# Mutating a minibinder against an LprI-like protein

The target was the lysozyme inhibitor LprI-like N-terminal domain-containing protein from Agrobacterium bohemicum, possibly just one domain of it.

Target sequence: MMILALVCPAGAANAQGVCGDAANQRAINECYGTLYKQADSQLQATYDSLRKKLTPEAATRLRDAQRAWVAYKENWCALQSSTVENGSMYPSVLAQCLTQLTNEQLERLTYQNTCVEDVDCWPKR

Starting minibinder, 91 residues: DDDDDESDAALIQKILDIIMLEGLDDDDFYDYFRRLVEEILFAAAFGDLSAAASKIRAFMNNPKVFKKFSAESRAAITSAYSAIARRVESR

Predicted structure:
Amino acid sequence: MMILALVCPAGAANAQGVCGDAANQRAINECYGTLYKQADSQLQATYDSLRKKLTPEAATRLRDAQRAWVAYKENWCALQSSTVENGSMYPSVLAQCLTQLTNEQLERLTYQNTCVEDVDCWPKR
Amino acid sequence: DDDDDESDAALIQKILDIIMLEGLDDDDFYDYFRRLVEEILFAAAFGDLSAAASKIRAFMNNPKVFKKFSAESRAAITSAYSAIARRVESR
Repeated sequence: MMILALVCPAGAANAQGVCGDAANQRAINECYGTLYKQADSQLQATYDSLRKKLTPEAATRLRDAQRAWVAYKENWCALQSSTVENGSMYPSVLAQCLTQLTNEQLERLTYQNTCVEDVDCWPKR
Repeated sequence: DDDDDESDAALIQKILDIIMLEGLDDDDFYDYFRRLVEEILFAAAFGDLSAAASKIRAFMNNPKVFKKFSAESRAAITSAYSAIARRVESR
């Protein structure tokens, strides 16, 4: 039995995301807000771990890059959610945008956190 | 009120922009300001403007963190907060 996205009726419900089965829009919003908080916590933990491994110079560059990334994420998701900012979906659309960017940054930092003997590895102590 | 036409989101974003510009540069308070931005943003996004206003007011009333901002930035935050507070009182 192939369970591919193209044949899954739950795919339409999952097109609204993993929180689409919540009882109402308020519950959907809270579910996505929780998923964002989880992604944010993972990113912060990975960032903290990586800074301890990096040389002082590289750690400073990462801090400066991460500060710029925070501002970028907030402004980008403000733009992306602006089409619904006066509606009941706004918290979930905002949280999903923030989660997507956070997971993309988490992937970048996770690679570096486990990186060994590769030309792309950042300088470590 | 000069900003009666601005949305709640626009007033909140003015304050968040200032905090991100001036607050995130402080090594000792980076985590404090990062969390403050997120807490204000989500309170407002969930429609709890009163909670967002309370978080902004607590920040403004803490001189250890508020006085880190320039006088121009403090005035801009105070002005936007005053508009937000009036909306909370009227709703």

The site lay mostly on target helices. Binder helix 2 set L41, F42, A45 and F46 against a largely hydrophobic patch around target Y36, Y90, P91, L94, A95 and L98. Along the same helix, D27, R34 and E38 formed salt bridges with target R63, D40 and K73, respectively.

All structures, and all verdicts on binding, were computed rather than measured. Each variant was built on and compared with the working design, the best so far.

## D8P/D31Y

D8P/D31Y: a worse binder, by prediction. Neither D8 in binder helix 1 nor D31 in helix 2 had held a steady target contact, and the variant could not be placed reliably. Proline can disrupt a helix and tyrosine adds bulk, so either might have been responsible.

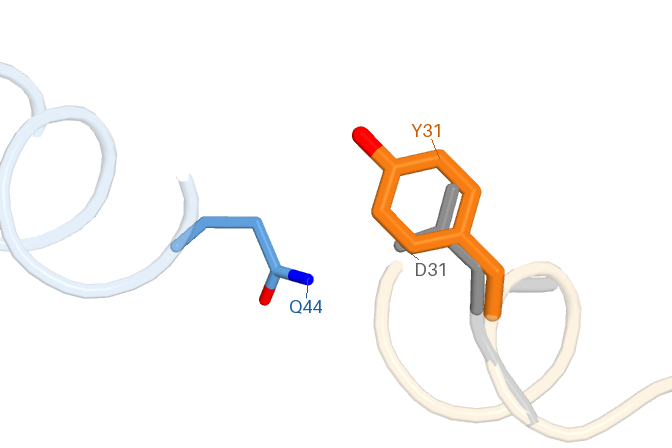
D31Y near target Q44, overlaid on the earlier pose, with the old side chain gray, the new one orange and target residues blue. These views use one predicted model apiece and draw its polar contacts as dashes; only those that persist from model to model count as bonds in the text.

## R34K/A45K

Under R34K/A45K, the interface was predicted to become much weaker. In binder helix 2, R34 had paired with target D40 and hydrogen-bonded to Q44, while A45 rested against target Y90. No dependable pose remained. Lysine may have lacked arginine's hydrogen-bonding reach at 34, or been too long and charged for 45.

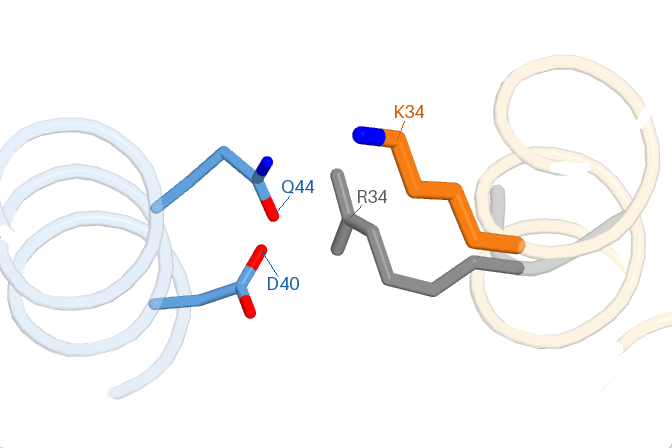
R34K near target D40 and Q44, overlaid on the earlier pose.

## M20L/L24I

The M20L/L24I change seemed to help predicted binding. In binder helix 1, L20 kept methionine's contact with target E74 but not A71. In the following loop, I24 still touched target R67, without the earlier backbone hydrogen bond or V70 contact. These losses did not explain the gain. Both mutations entered the working design.

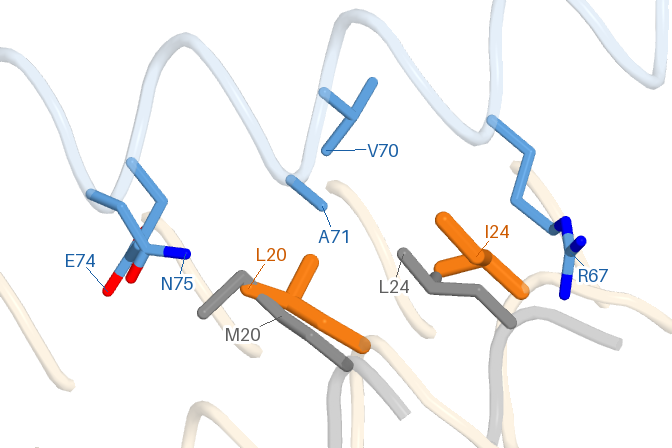
M20L/L24I beside target R67, V70, A71, E74 and N75.

## D31Y

D31Y: a far worse binder in the model. Binder D31 had only grazed target Q44, yet tyrosine left no trustworthy pose. The ring may have been too bulky here, or the negative charge may have mattered.

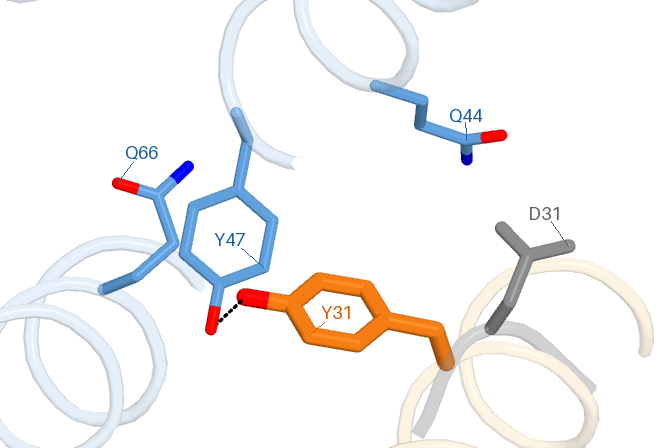
D31Y beside target Q44, Y47 and Q66.

## L16V/F46L

Under L16V/F46L, the modelled interface became weaker. Binder V16, in helix 1, still touched target E74, while L46 kept target E30 but exchanged N29 and P91 for G33. Binder L41 also lost target L94. The smaller side chains may have shifted the fit, though neither could be blamed alone.

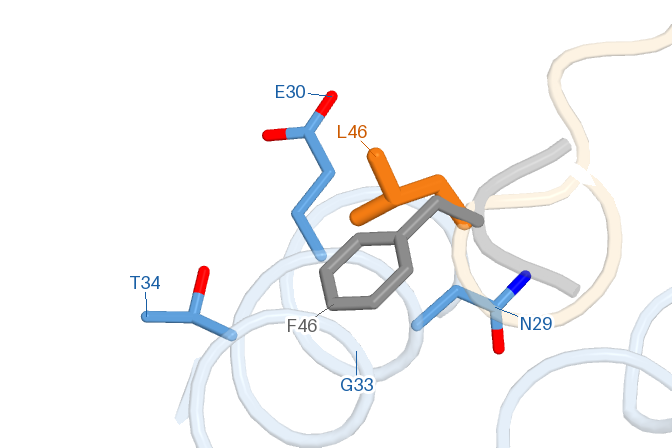
F46L near target N29, E30, G33 and T34, with the old binder overlaid on the new pose.

## I19A/F29E

The I19A/F29E change appeared to improve computed binding. Neither position, in binder helices 1 and 2, touched the target steadily before or after. Elsewhere, binder S7 and D27 gained hydrogen bonds to target E85 and Y47, while binder R34 lost its bond to Q44. The benefit was probably indirect, perhaps through altered helix packing. Both mutations were carried forward.

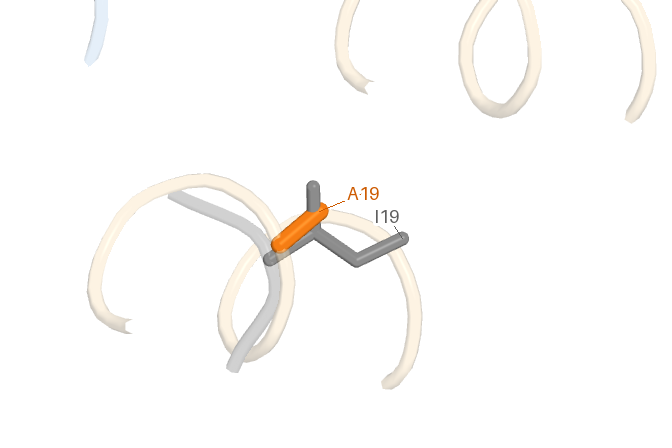
I19A, with no target residue close enough to draw.

## L20N/D26W

L20N/D26W: a much poorer binder, as predicted. Binder L20 had lain against target V70 and E74, and loop residue D26 had brushed target R67. The variant had no reliable placement. Polar asparagine may have spoiled the packing on V70, although the large tryptophan could also have interfered.

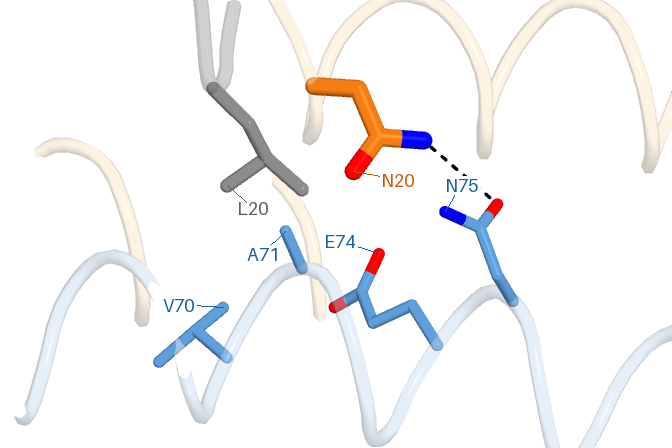
L20N beside target V70, A71, E74 and N75.

## F46Y

Under F46Y, the predicted interface became neither clearly stronger nor weaker. Tyrosine kept the contacts with target N29 and P91 and lost E30. This partly polar edge of the patch apparently tolerated a hydroxyl on the ring. The working design retained F46.

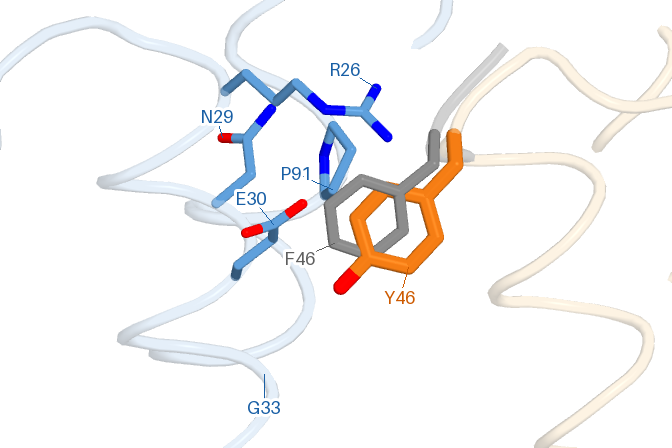
F46Y among target R26, N29, E30, G33 and P91.

## R35K/A51K

The R35K/A51K change seemed to do little to modelled binding. In binder helix 2, R35's salt bridge with target D40 dwindled to a glancing contact, while position 51 in helix 3 remained out of steady contact. The bridge looked dispensable, perhaps because binder R34 also paired with D40. Neither mutation was kept.

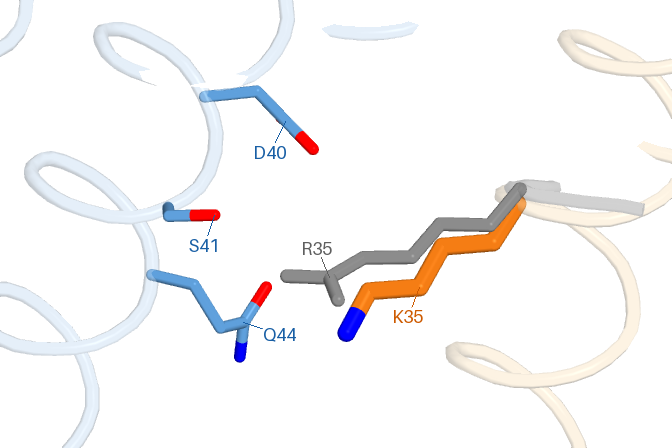
R35K beside target D40, S41 and Q44.

## L16P/F46L

L16P/F46L: an expected loss of affinity. This time binder L46 preserved the contacts with target N29, E30 and P91, but P16 lost target E74. Binder S7, A9 and L20 also lost contacts, suggesting that proline disturbed helix 1, though a cost from F46L could not be excluded.

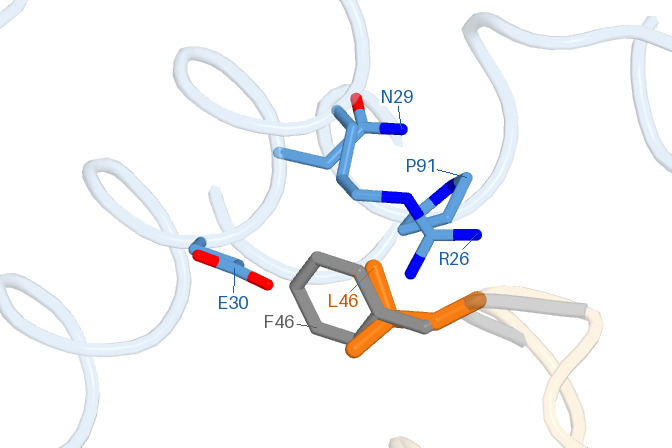
F46L beside target R26, N29, E30 and P91.

## R34Y/L41F

Under R34Y/L41F, the computed interface became far weaker. Binder Y34 still touched target V70 and gained a hydrogen bond to K73, but the salt bridge to D40 was gone. Binder F41 met target L94, as leucine had. Losing the charge pair was a plausible cause, as was crowding by either ring.

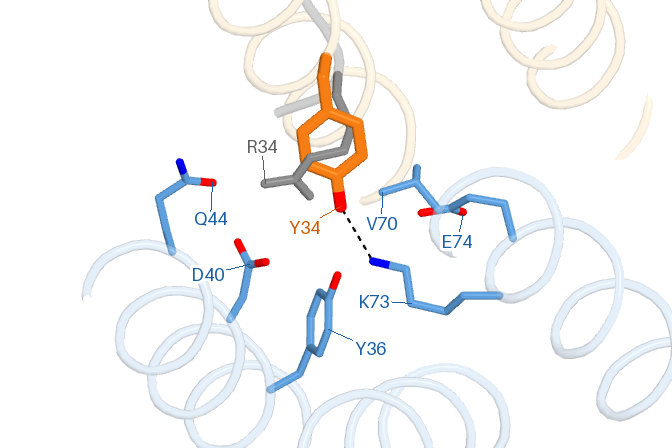
R34Y among target Y36, D40, Q44, V70, K73 and E74.

## I24D/F42D

The I24D/F42D change seemed to hurt predicted binding badly. Binder I24 had made a backbone hydrogen bond to target R67, and F42 had nestled among target Y36, L94, A95 and L98. No convincing pose survived. Burying aspartate in that hydrophobic patch would probably be costly, though I24D may have contributed.

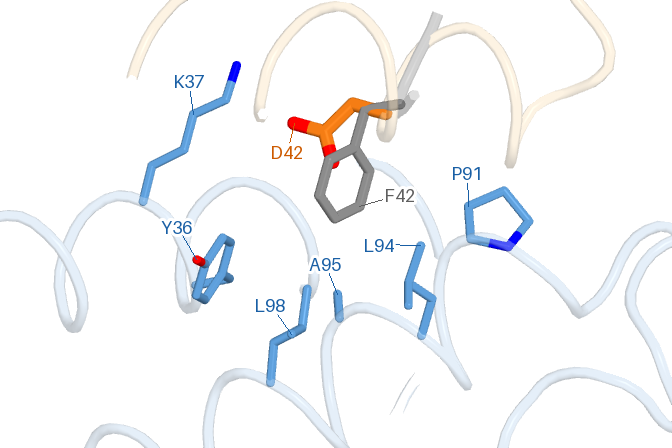
F42D near target Y36, L94, A95 and L98, overlaid on the earlier pose.

## F59L

F59L: essentially no change in predicted binding. Neither side chain at this position in binder helix 3 contacted the target steadily, and leucine presumably served the fold about as well. F59 stayed.

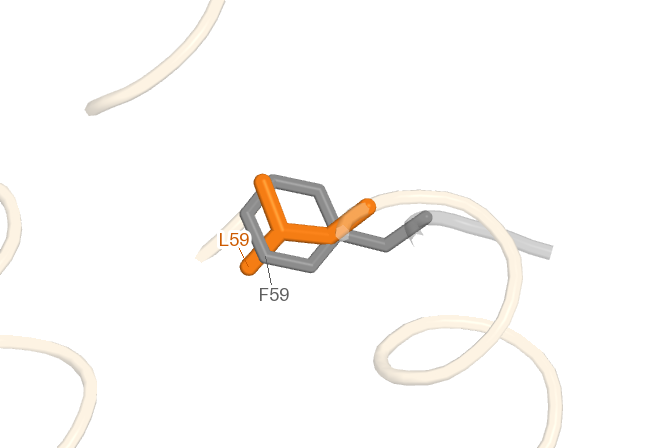
F59L, with no target residue near enough to show.

## F42L

Under F42L, the interface was expected to weaken. Where phenylalanine had packed against target Y36, L94, A95 and L98, leucine only skimmed Y36 and L94. This single mutation suggested that hydrophobicity was not enough, and that the ring's size and shape helped fill the patch.

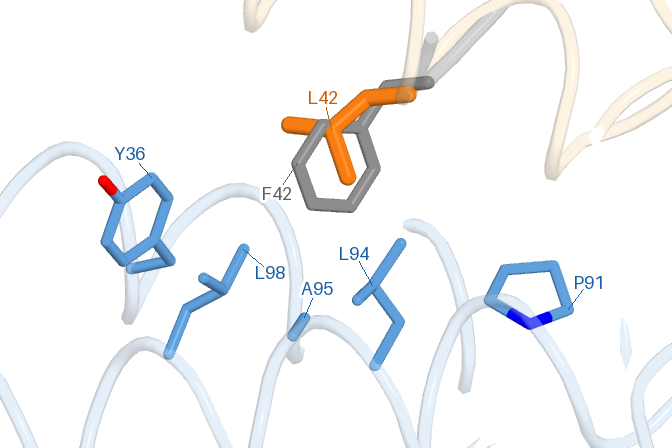
F42L facing target Y36, P91, L94, A95 and L98.

## S7K

The S7K change appeared to reduce modelled binding. Serine, in the binder's opening loop, had hydrogen-bonded to target E85, whereas lysine made no lasting contact. An opposite charge nearby did not guarantee a salt bridge, perhaps because the short hydroxyl suited the spacing better.

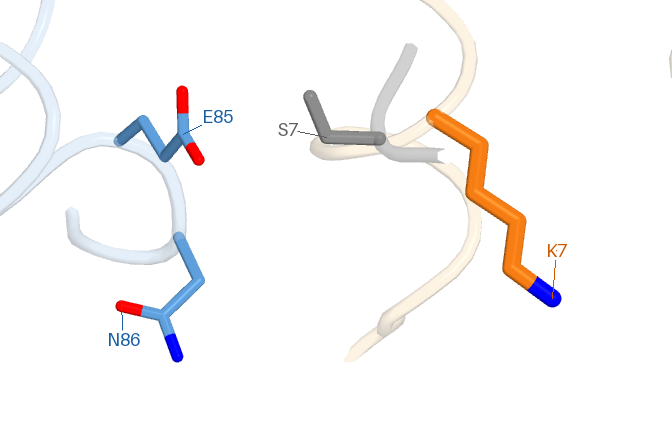
S7K near target E85 and N86.

## Q13E/E38L

Q13E/E38L: a far worse binder, by computation. Binder E38 had hydrogen-bonded to target Y36 and paired with K73, but leucine kept only the packing on Y36. Position 13 in binder helix 1 touched the target lightly before and after. The lost polar bonds offered the clearest explanation, though added negative charge at 13 might also have hurt.

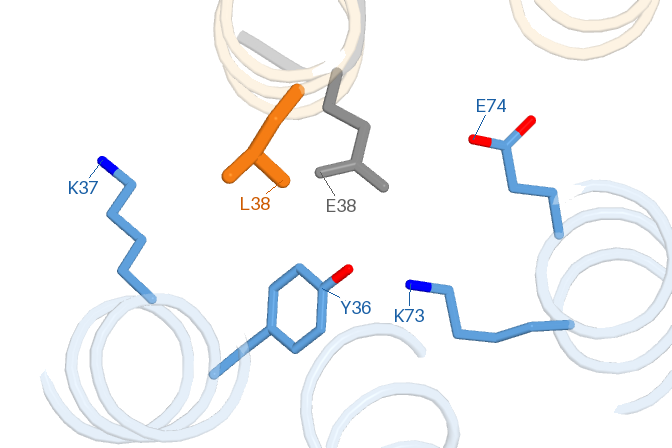
E38L beside target Y36, K37, K73 and E74.

## E6L

Under E6L, the predicted interface became stronger. This binder loop position had no steady target contact in either form. Elsewhere, binder R34 regained its hydrogen bond to target Q44, while binder L16, D27 and D31 lost contacts. These shifts left the gain unexplained, although removing a negative charge may have eased repulsion from target E85. The mutation was kept.

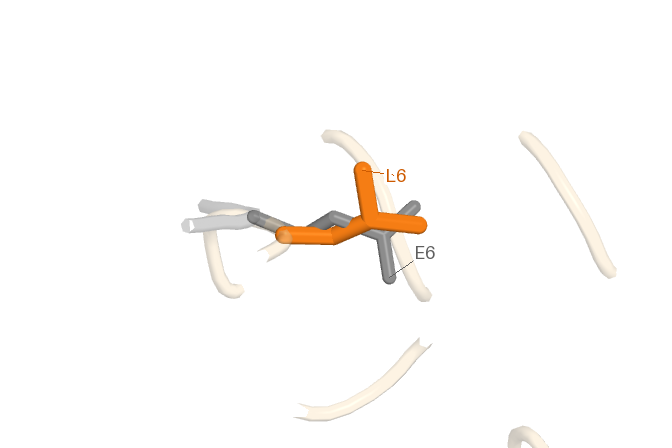
E6L, with no target residue within drawing range.

## The final design and what the target wants

The best design carried E6L/I19A/M20L/L24I/F29E and was predicted to bind far better than the start, with a confidently modelled interface.

Final sequence: DDDDDLSDAALIQKILDIALLEGIDDDDEYDYFRRLVEEILFAAAFGDLSAAASKIRAFMNNPKVFKKFSAESRAAITSAYSAIARRVESR

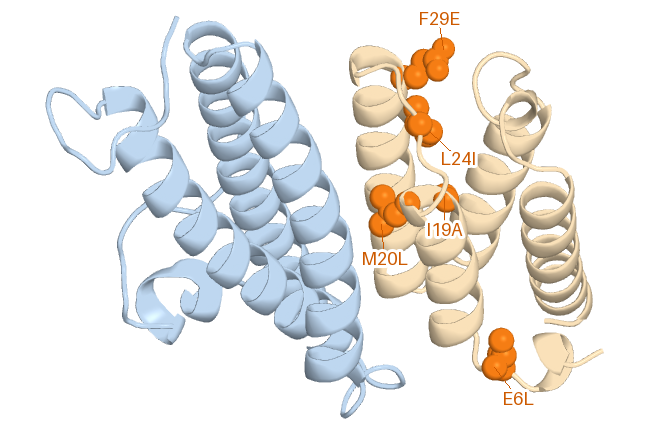
The final complex, with the target pale blue, the binder pale orange and the mutated side chains as orange spheres.

The predictions favored preserving the binding face of helix 2. Binder F42 supplied a large ring for the patch of target Y36, L94, A95 and L98, flanked by L41, a small A45 and either phenylalanine or tyrosine at 46. Beside these, the favored polar residues were arginine at 34, for target D40 and Q44, and glutamate at 38, for target Y36 and K73. Outside that helix, the models favored a hydrophobic L20 against target V70 and E74, and serine over lysine at 7. The evidence for positions 20, 34, 38, 41 and 45 came only from paired mutations.

The predictions disfavored leucine at binder 42 and tyrosine at 31, along with variants that put proline in helix 1, placed charge against the hydrophobic patch or replaced R34 or E38. The computed gains came from conservative swaps at the interface and from positions with no steady target contact, while the central side chains stayed intact.